Interviewer: One lysine stands out on this target. It lies on a strand, and the binder meets it with both an acid and an aromatic ring. What are the two proteins?

Designer: The target is the prolyl-tRNA synthetase associated domain-containing protein from Eubacteriales, possibly just one domain of it. The binder is a 68-residue minibinder. Structures and outcomes alike are computed: each reported change in binding is a prediction, not a measurement.

Interviewer: Here are the starting sequences.

Target: MFYVSEINHEAPKEFENETQRLIYEALAKLDIPFDRVTNDYIVSMEDCVEVNKVLGASIVKNLFLCNRQETEFYLYVTRDNKRFKTKIFSKALGVSRLSFAPEEALTEYLGVKIGAANPFSLVYDKDSKVHLVIDEELMEYEKIACNDATNNAHISITTGDLFEKYLPYTGHEPVILHVDEEEEQA

Starting binder: QKEELKERARRAFDYLKKKKKPIDPNLLFLYQDIMKDDDDDDDDDDLEEAYMYIRIAFKNNGLDDFFQ

This is the structural model for those sequences.
């Protein structure tokens, strides 16, 4: 049976990695209230649904991308079930076609493993090298929910606190982008 | 070939569920994109890159023999 804890509002007592520590230090410094759950390792979409139910917020999709030269890096945050294609995203953003960034870039810029990128991890990007792009649909969300740089805990904060407090603190000004799920004809 | 990659991806995620190995939700969401990808565009590059990330995640969990 998949386990999700009840909600609490406290940082973990010990941190698994530096990015996790930086996230909770930022939330504390900024006085941002957050909901937190711990959970069994997620292995299915049904597990994600159970986490979403307890948090009262849907875990968002995060894609870490780069240009061909690997000199520009992008974190794209969107709705969990919105189909992603690099061609459509790149055209909407007005850049040459992007690709998925290498694992080394995730470690270097965000301090996370492949698949664990999220907007909270931008606190690790002290030089603001990562370009943040947020799907405009997410502006309608009351809360943004993501992993806390681990696979066994998730947090949510209000969308307002994310944009007005957290992201400015990390030095990242997002591009709010309209992205279609399918390429338009003509 | 796209259908072969989809089949391998499906087997990989079924194996993860059986073995209860951790996957970040971002990789699960990417899996959903792979399985939704049909012939409405010819973008095999996205599918191949996404599959490569799935293989790296398996390798990091000590599961790289699954892909042999």
């Amino acid at each position: 049976m998949f386990y999700v804890s009840e909600i609490n509002h406290e940082a973990p007592k010990e941190f698994e990695n530096e990015t996790q520590r930086l996230i909770y230090e930022a939330l504390a410094k900024l006085d941002i209230p957050f909901d937190r759950v711990t959970n069994d390792y997620i292995v299915s979409m049904e597990d994600c649904v159970e986490v979403n139910k307890v948090l009262g917020a849907s875990i968002v999709k995060n894609l870490f991308l780069c240009n061909r030269q690997e000199t520009e890096f992008y974190l794209y945050v969107t709705r969990d079930n919105k189909r992603f294609k690099t061609k459509i995203f790149s055209k909407a953003l007005g850049v040459s076609r992007l690709s998925f960034a290498p694992e080394e870039a995730l470690t270097e810029y965000l301090g996370v493993k492949i698949g664990a990128a999220n907007p909270f991890s931008l606190v690790y990007d002290k030089d603001s090298k990562v370009h943040l792009v947020i799907d405009e649909e997410l502006m309608e969300y009351e809360k943004i929910a993501c992993n806390d740089a681990t696979n066994n805990a998730h947090i949510s904060i209000t969308t307002g606190d994310l944009f007005e407090k957290y992201l400015p603190y990390t030095g990242h000004e997002p591009v709010i982008l309209h992205v279609d799920e399918e390429e338009e004809q003509a | 070939q796209k259908e072969e990659l989809k089949e391998r991806a499906r087997r990989a995620f079924d194996y993860l569920k059986k073995k209860k190995k951790p996957i970040d939700p971002n990789l699960l969401f990417l899996y959903q994109d792979i399985m939704k990808d049909d012939d409405d565009d010819d973008d095999d590059d996205d599918l191949e890159e996404a599959y490569m990330y799935i293989r790296i995640a398996f390798k990091n969990n000590g599961l790289d023999d699954f892909f042999q």

Which lysine is it, and what surrounds it?

Designer: It's the target's K61. In the starting model, binder residue D33 forms a salt bridge with it, and F29, one turn earlier on helix 2, lies against it. F29 also reaches the target's M45, I59, V60 and D80. Nearby, the target's R83, K85 and R97 make a basic stretch facing several binder acids. Further along, the binder's Y53 and I56 cover F100 and I114.

Interviewer: I'm deciding whether to order the Q32W variant. Is it predicted to bind better or worse than the parent sequence?

Designer: Q32 is on helix 2, resting against the target's M45. Neither: predicted binding is about the same, so the parent sequence stays as it is. W32 still rests against M45 and adds no other target contact of its own. The larger ring probably finds little extra surface to cover here.

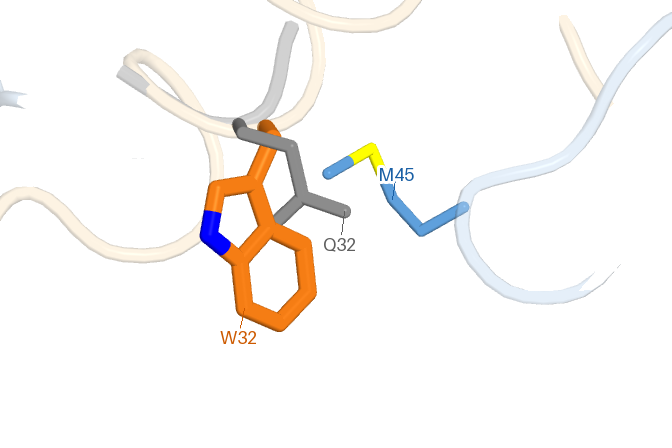
Close-up of Q32W with the target's M45; the old side chain is gray, the new one orange and the target residue blue. Each close-up shows one of several predicted models, with close polar atoms joined by dashes; the discussion ignores those that don't recur across predictions.

Interviewer: Does D33K weaken the predicted interaction?

Designer: D33 makes the salt bridge with K61, touches R83, and its side chain hydrogen-bonds to the backbone of F84, all on the target. Yes, the interaction is predicted to weaken greatly, and the mutation is dropped. The model finds no placement reliable enough to read new contacts from. A likely reason is charge: a lysine here would face the target's K61 and R83, where repulsion replaces attraction.

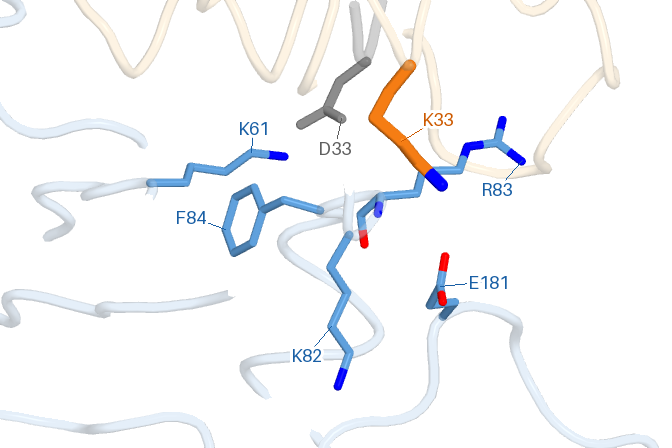
Close-up of D33K, laid onto the earlier design's pose, with the target's K61, K82, R83, F84 and E181.

Interviewer: Claim: the K36R variant is a better predicted binder than the parent sequence. Agree or disagree?

Designer: K36 is further along helix 2, where its side chain hydrogen-bonds to the backbone of the target's N81. Disagree; the prediction is about equal, and K36 stays. R36 keeps that hydrogen bond and also lies against the target's R83. Since both are positively charged, that added contact probably brings little benefit.

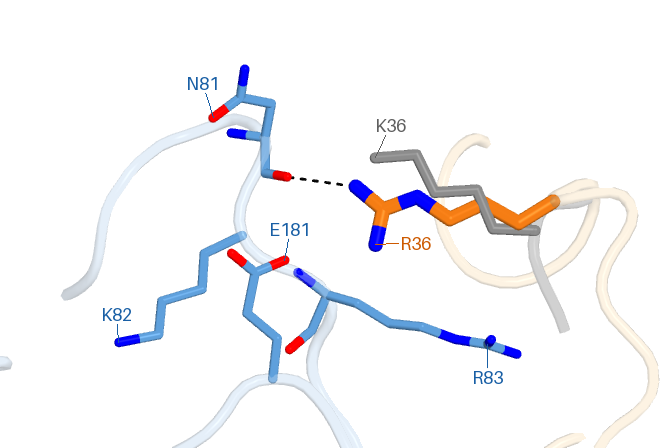
Close-up of K36R with the target's N81, K82, R83 and E181.

Interviewer: I'm also weighing K21V. Better or worse than the parent sequence?

Designer: K21 is in the loop before helix 2, only grazing the target's I42 and V43. Better; binding is predicted to improve, and V21 is carried forward. Yet V21 itself only grazes V43. Elsewhere, the binder's D38 gains a salt bridge with the target's K85, while D24 loses a hydrogen bond to the backbone of A116 and F29 loses its contact with V60. These mixed changes don't explain the gain.

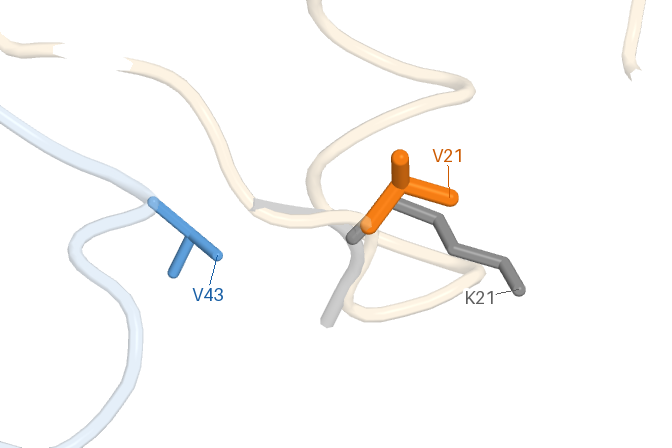
Close-up of K21V with the target's V43.

Interviewer: Does F29D weaken the predicted interaction?

Designer: F29 lies against the target's M45, C48, I59, K61 and D80. Yes, by a large margin in the prediction, so F29 stays. Again the model offers no dependable pose. The likely problem is that aspartate is small and charged, so it can't replace the ring's contact with nonpolar M45 and I59, and it would also put an acid near the target's D80.

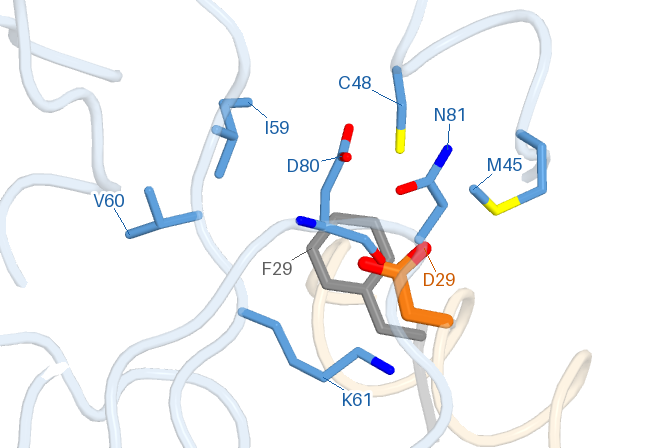
Close-up of F29D with the target's M45, C48, I59, V60, K61, D80 and N81.

Interviewer: Claim: D24F is a better predicted binder than the parent sequence. Agree or disagree?

Designer: D24 is in the loop leading into helix 2, against the target's G115 and A116. Agree, it's predicted to bind better, and F24 joins the parent sequence. The phenylalanine keeps both neighbors and also reaches N147, T150 and N151. The plausible reason is size: a broad aromatic ring covers more of this surface than a short acid does.

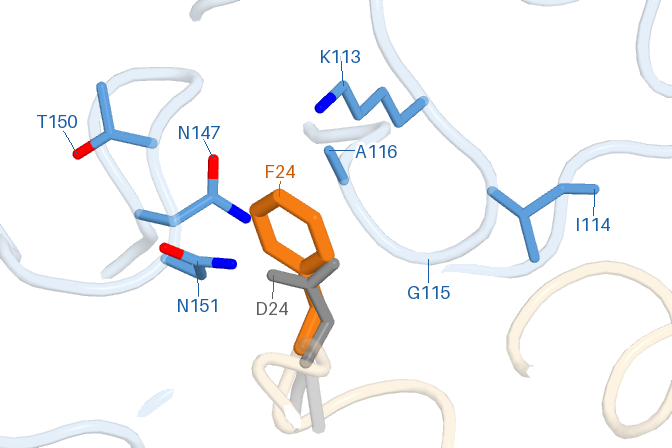
Close-up of D24F with the target's K113, I114, G115, A116, N147, T150 and N151.

Interviewer: The next round pairs K17Q with E49D. Would you expect the double variant to bind better or worse?

Designer: K17, on helix 1, touches the target's V43 and S44. E49, on helix 3, touches S99 and F100, and its side chain hydrogen-bonds to the backbone of F100. Better; predicted binding improves, and both mutations are kept. Q17 now hydrogen-bonds through its side chain to the backbone of V43. D49 keeps its hydrogen bond and its contact with F100 but gives up S99. In the loop, the binder's I23 also gains backbone hydrogen bonds to the target's I42 and N151. The added hydrogen bonding may help, but the mutations came together, so neither can take the credit.

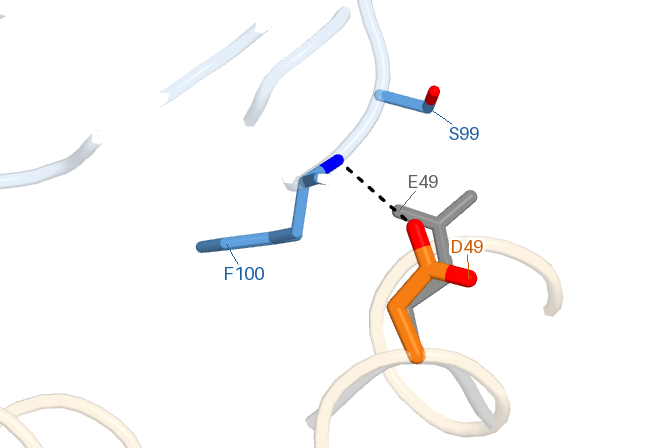
Close-up of E49D with the target's S99 and F100.

Interviewer: Back to that acid on helix 2. Does D33N weaken the predicted interaction?

Designer: D33 still holds its salt bridge with the target's K61, its contact with R83 and its side-chain hydrogen bond to the backbone of F84. Its own backbone also hydrogen-bonds to R83. Yes, the interaction is predicted to weaken, so D33 stays. N33 keeps the hydrogen bond to F84 but loses the salt bridge and the contacts with R83. Asparagine is nearly the same size as aspartate but has no charge, so the missing charge is the likely cause. The predicted loss is smaller than with D33K, which fits: neutral should be less harmful than positive.

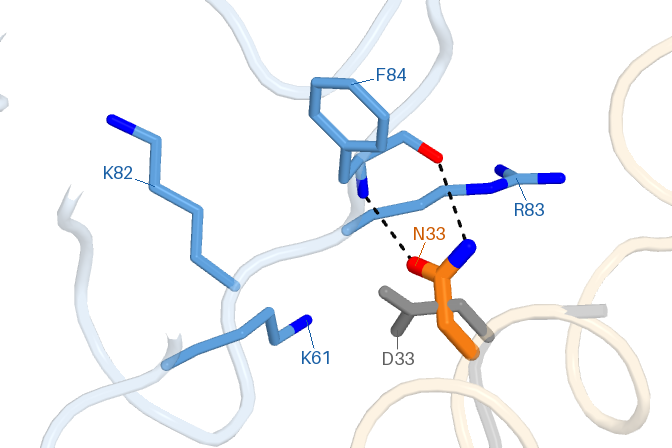
Close-up of D33N with the target's K61, K82, R83 and F84.

Interviewer: Claim: F29V is a better predicted binder than the parent sequence. Agree or disagree?

Designer: F29 lies against the target's M45, I59, K61 and D80. Disagree; it's predicted to bind far worse, and F29 stays. V29 still touches M45 and K61 but no longer reaches I59 or D80. Valine is nonpolar too, so greasiness alone doesn't seem to be enough. The side chain probably also has to be large enough to fill the space.

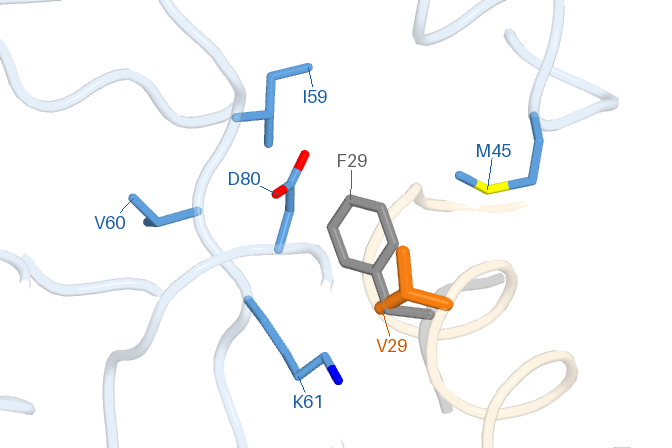
Close-up of F29V with the target's M45, I59, V60, K61 and D80.

Interviewer: What about ordering L28M? Better or worse than the parent sequence?

Designer: L28, next to F29 on helix 2, rests against the target's S44 and M45. Neither; the prediction is about the same, and L28 stays. M28 touches the same two residues. Leucine and methionine are both nonpolar and similar in size, so one probably substitutes for the other fairly easily.

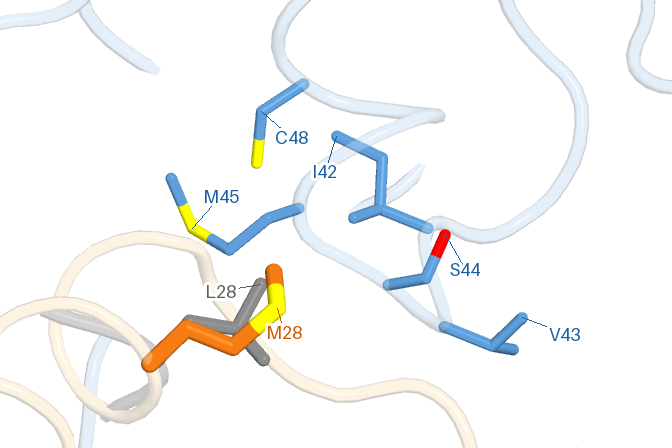
Close-up of L28M with the target's I42, V43, S44, M45 and C48.

Interviewer: Do F24Y and D49S, made together, weaken the predicted interaction?

Designer: F24 covers the target's K113, G115, A116, T150 and N151. D49 touches F100 and hydrogen-bonds through its side chain to that residue's backbone. No, the interaction is predicted to be essentially unaffected, and neither mutation is adopted. Y24 touches the same residues as F24, as expected from a ring of similar shape. S49 still touches F100 but loses the hydrogen bond. With both changed at once, a small gain at one could hide a small loss at the other.

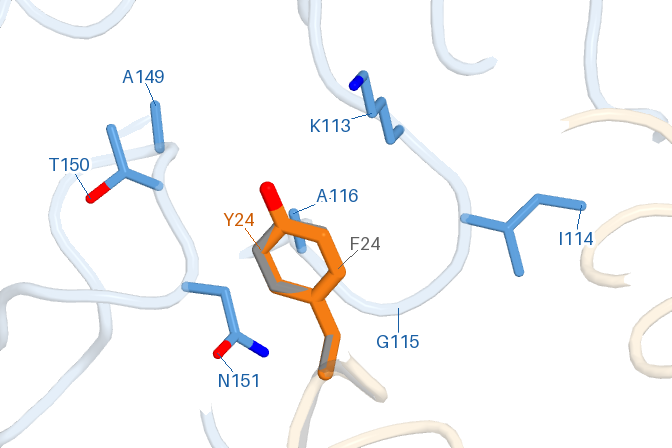
Close-up of F24Y with the target's K113, I114, G115, A116, A149, T150 and N151.

Interviewer: Claim: K36E plus D45E is a better predicted binder than the parent sequence. Agree or disagree?

Designer: K36 lies against the target's R83, while D45, at the start of helix 3, only brushes R97. Agree, it's predicted to bind better, and both mutations are carried forward. E45 now forms salt bridges with the target's R68 and R97. E36 makes only slight contact with R83, while the neighboring D37 gains a salt bridge with K85. More negative charge facing a basic stretch is a reasonable explanation, though the pair doesn't show how much each mutation contributes.

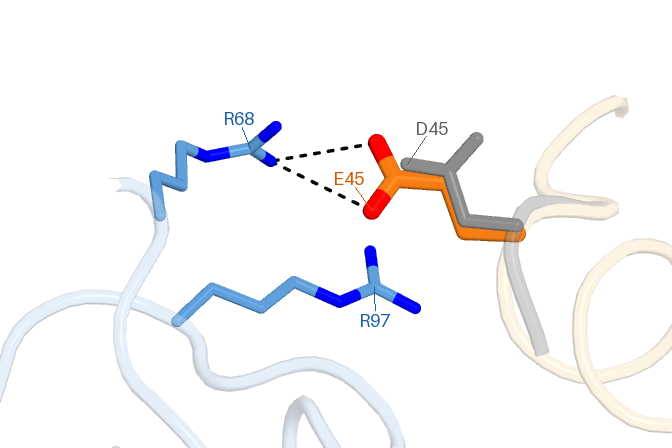
Close-up of D45E with the target's R68 and R97.

Interviewer: If I order A57I with F67L, should I expect better or worse binding?

Designer: A57 is on helix 3 and F67 on helix 4, and neither has a lasting contact with the target. Neither better nor worse; predicted binding is about the same, and both original residues stay. I57 just reaches the target's I114, and L67 still touches nothing there. With so little contact before or after, a small effect is unsurprising.

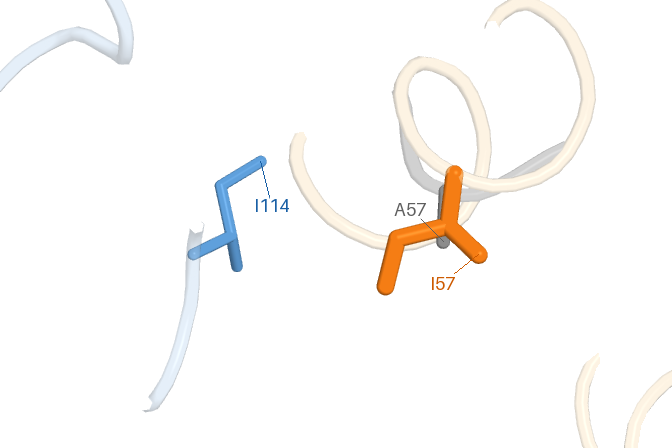
Close-up of A57I with the target's I114.

Interviewer: Does N60E weaken the predicted interaction?

Designer: N60, near the end of helix 3, hydrogen-bonds to the target's E103. No, the interaction is predicted to be essentially unaffected, and N60 stays. E60 loses that hydrogen bond and sits near E103 with the same negative charge. That looks unfavorable, so the contacts don't explain why the prediction holds steady.

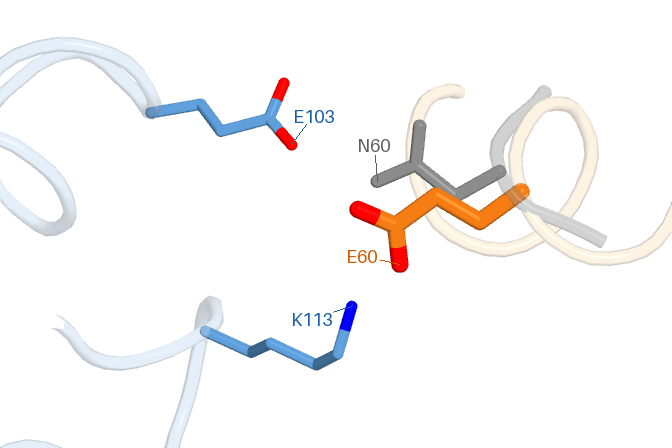
Close-up of N60E with the target's E103 and K113.

Interviewer: Claim: Q32R is a better predicted binder than the parent sequence. Agree or disagree?

Designer: In the current model, Q32 makes only slight contact with the target's M45. Disagree; it's predicted to be about equal, and Q32 stays. R32 rests against M45 and hydrogen-bonds through its side chain to the backbone of D80, but it also comes near positively charged K61. The new contact and the repulsion may offset each other.

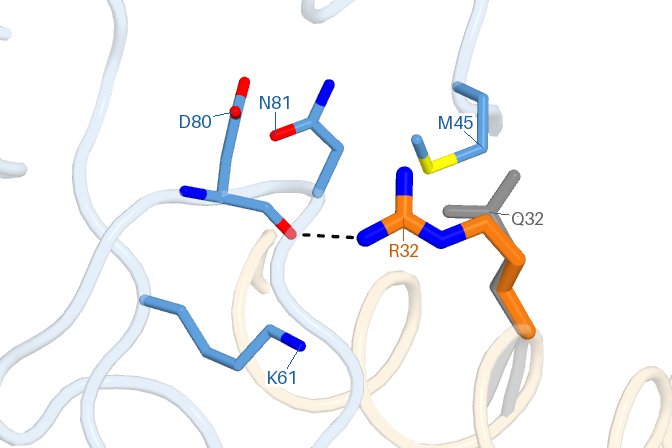
Close-up of Q32R with the target's M45, K61, D80 and N81.

Interviewer: So which design comes out on top?

Designer: The one from the K36E and D45E round. It carries K17Q, K21V, D24F, K36E, D45E and E49D, and is predicted to bind far better than the starting design.

Final binder: QKEELKERARRAFDYLQKKKVPIFPNLLFLYQDIMEDDDDDDDDEDLEDAYMYIRIAFKNNGLDDFFQ

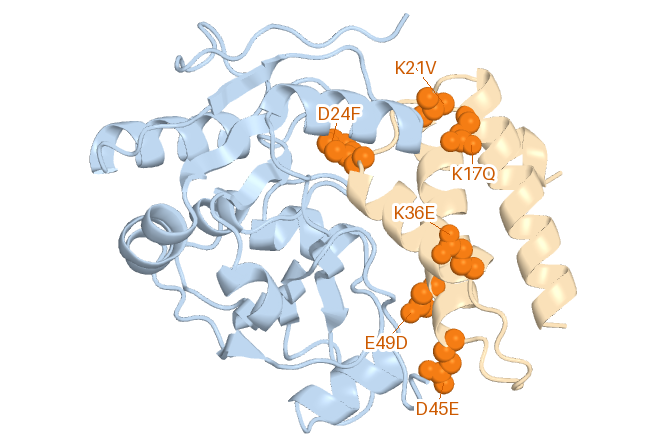
The whole final complex, with the target pale blue, the binder pale orange and the side chains that differ from the start shown as orange spheres.

Interviewer: What does this target want from a binder?

Designer: The predictions favor a large aromatic at position 29, against the target's M45, I59 and K61. Avoid a small or charged side chain there. Position 33 needs a negative charge facing K61 and R83: neutral is predicted to be worse, and positive far worse.

At position 24, an aromatic suits the surface around G115, A116 and T150. Phenylalanine is favored over aspartate, and tyrosine looks tolerable, though it was only tried alongside D49S. Around R68, K85 and R97, acids fit the local charge. Glutamate at 45 is promising, but its benefit isn't separated from K36E's.

Positions 28, 32 and 60 tolerate the changes tried, so they offer little leverage. V21 is favored for reasons the contacts don't show. N26, with its hydrogen bonds to N62, G115 and A117, and Y53 and I56, over the nonpolar patch at I114, look important in the model. They were never changed, so keeping them is a sensible default rather than a tested lesson.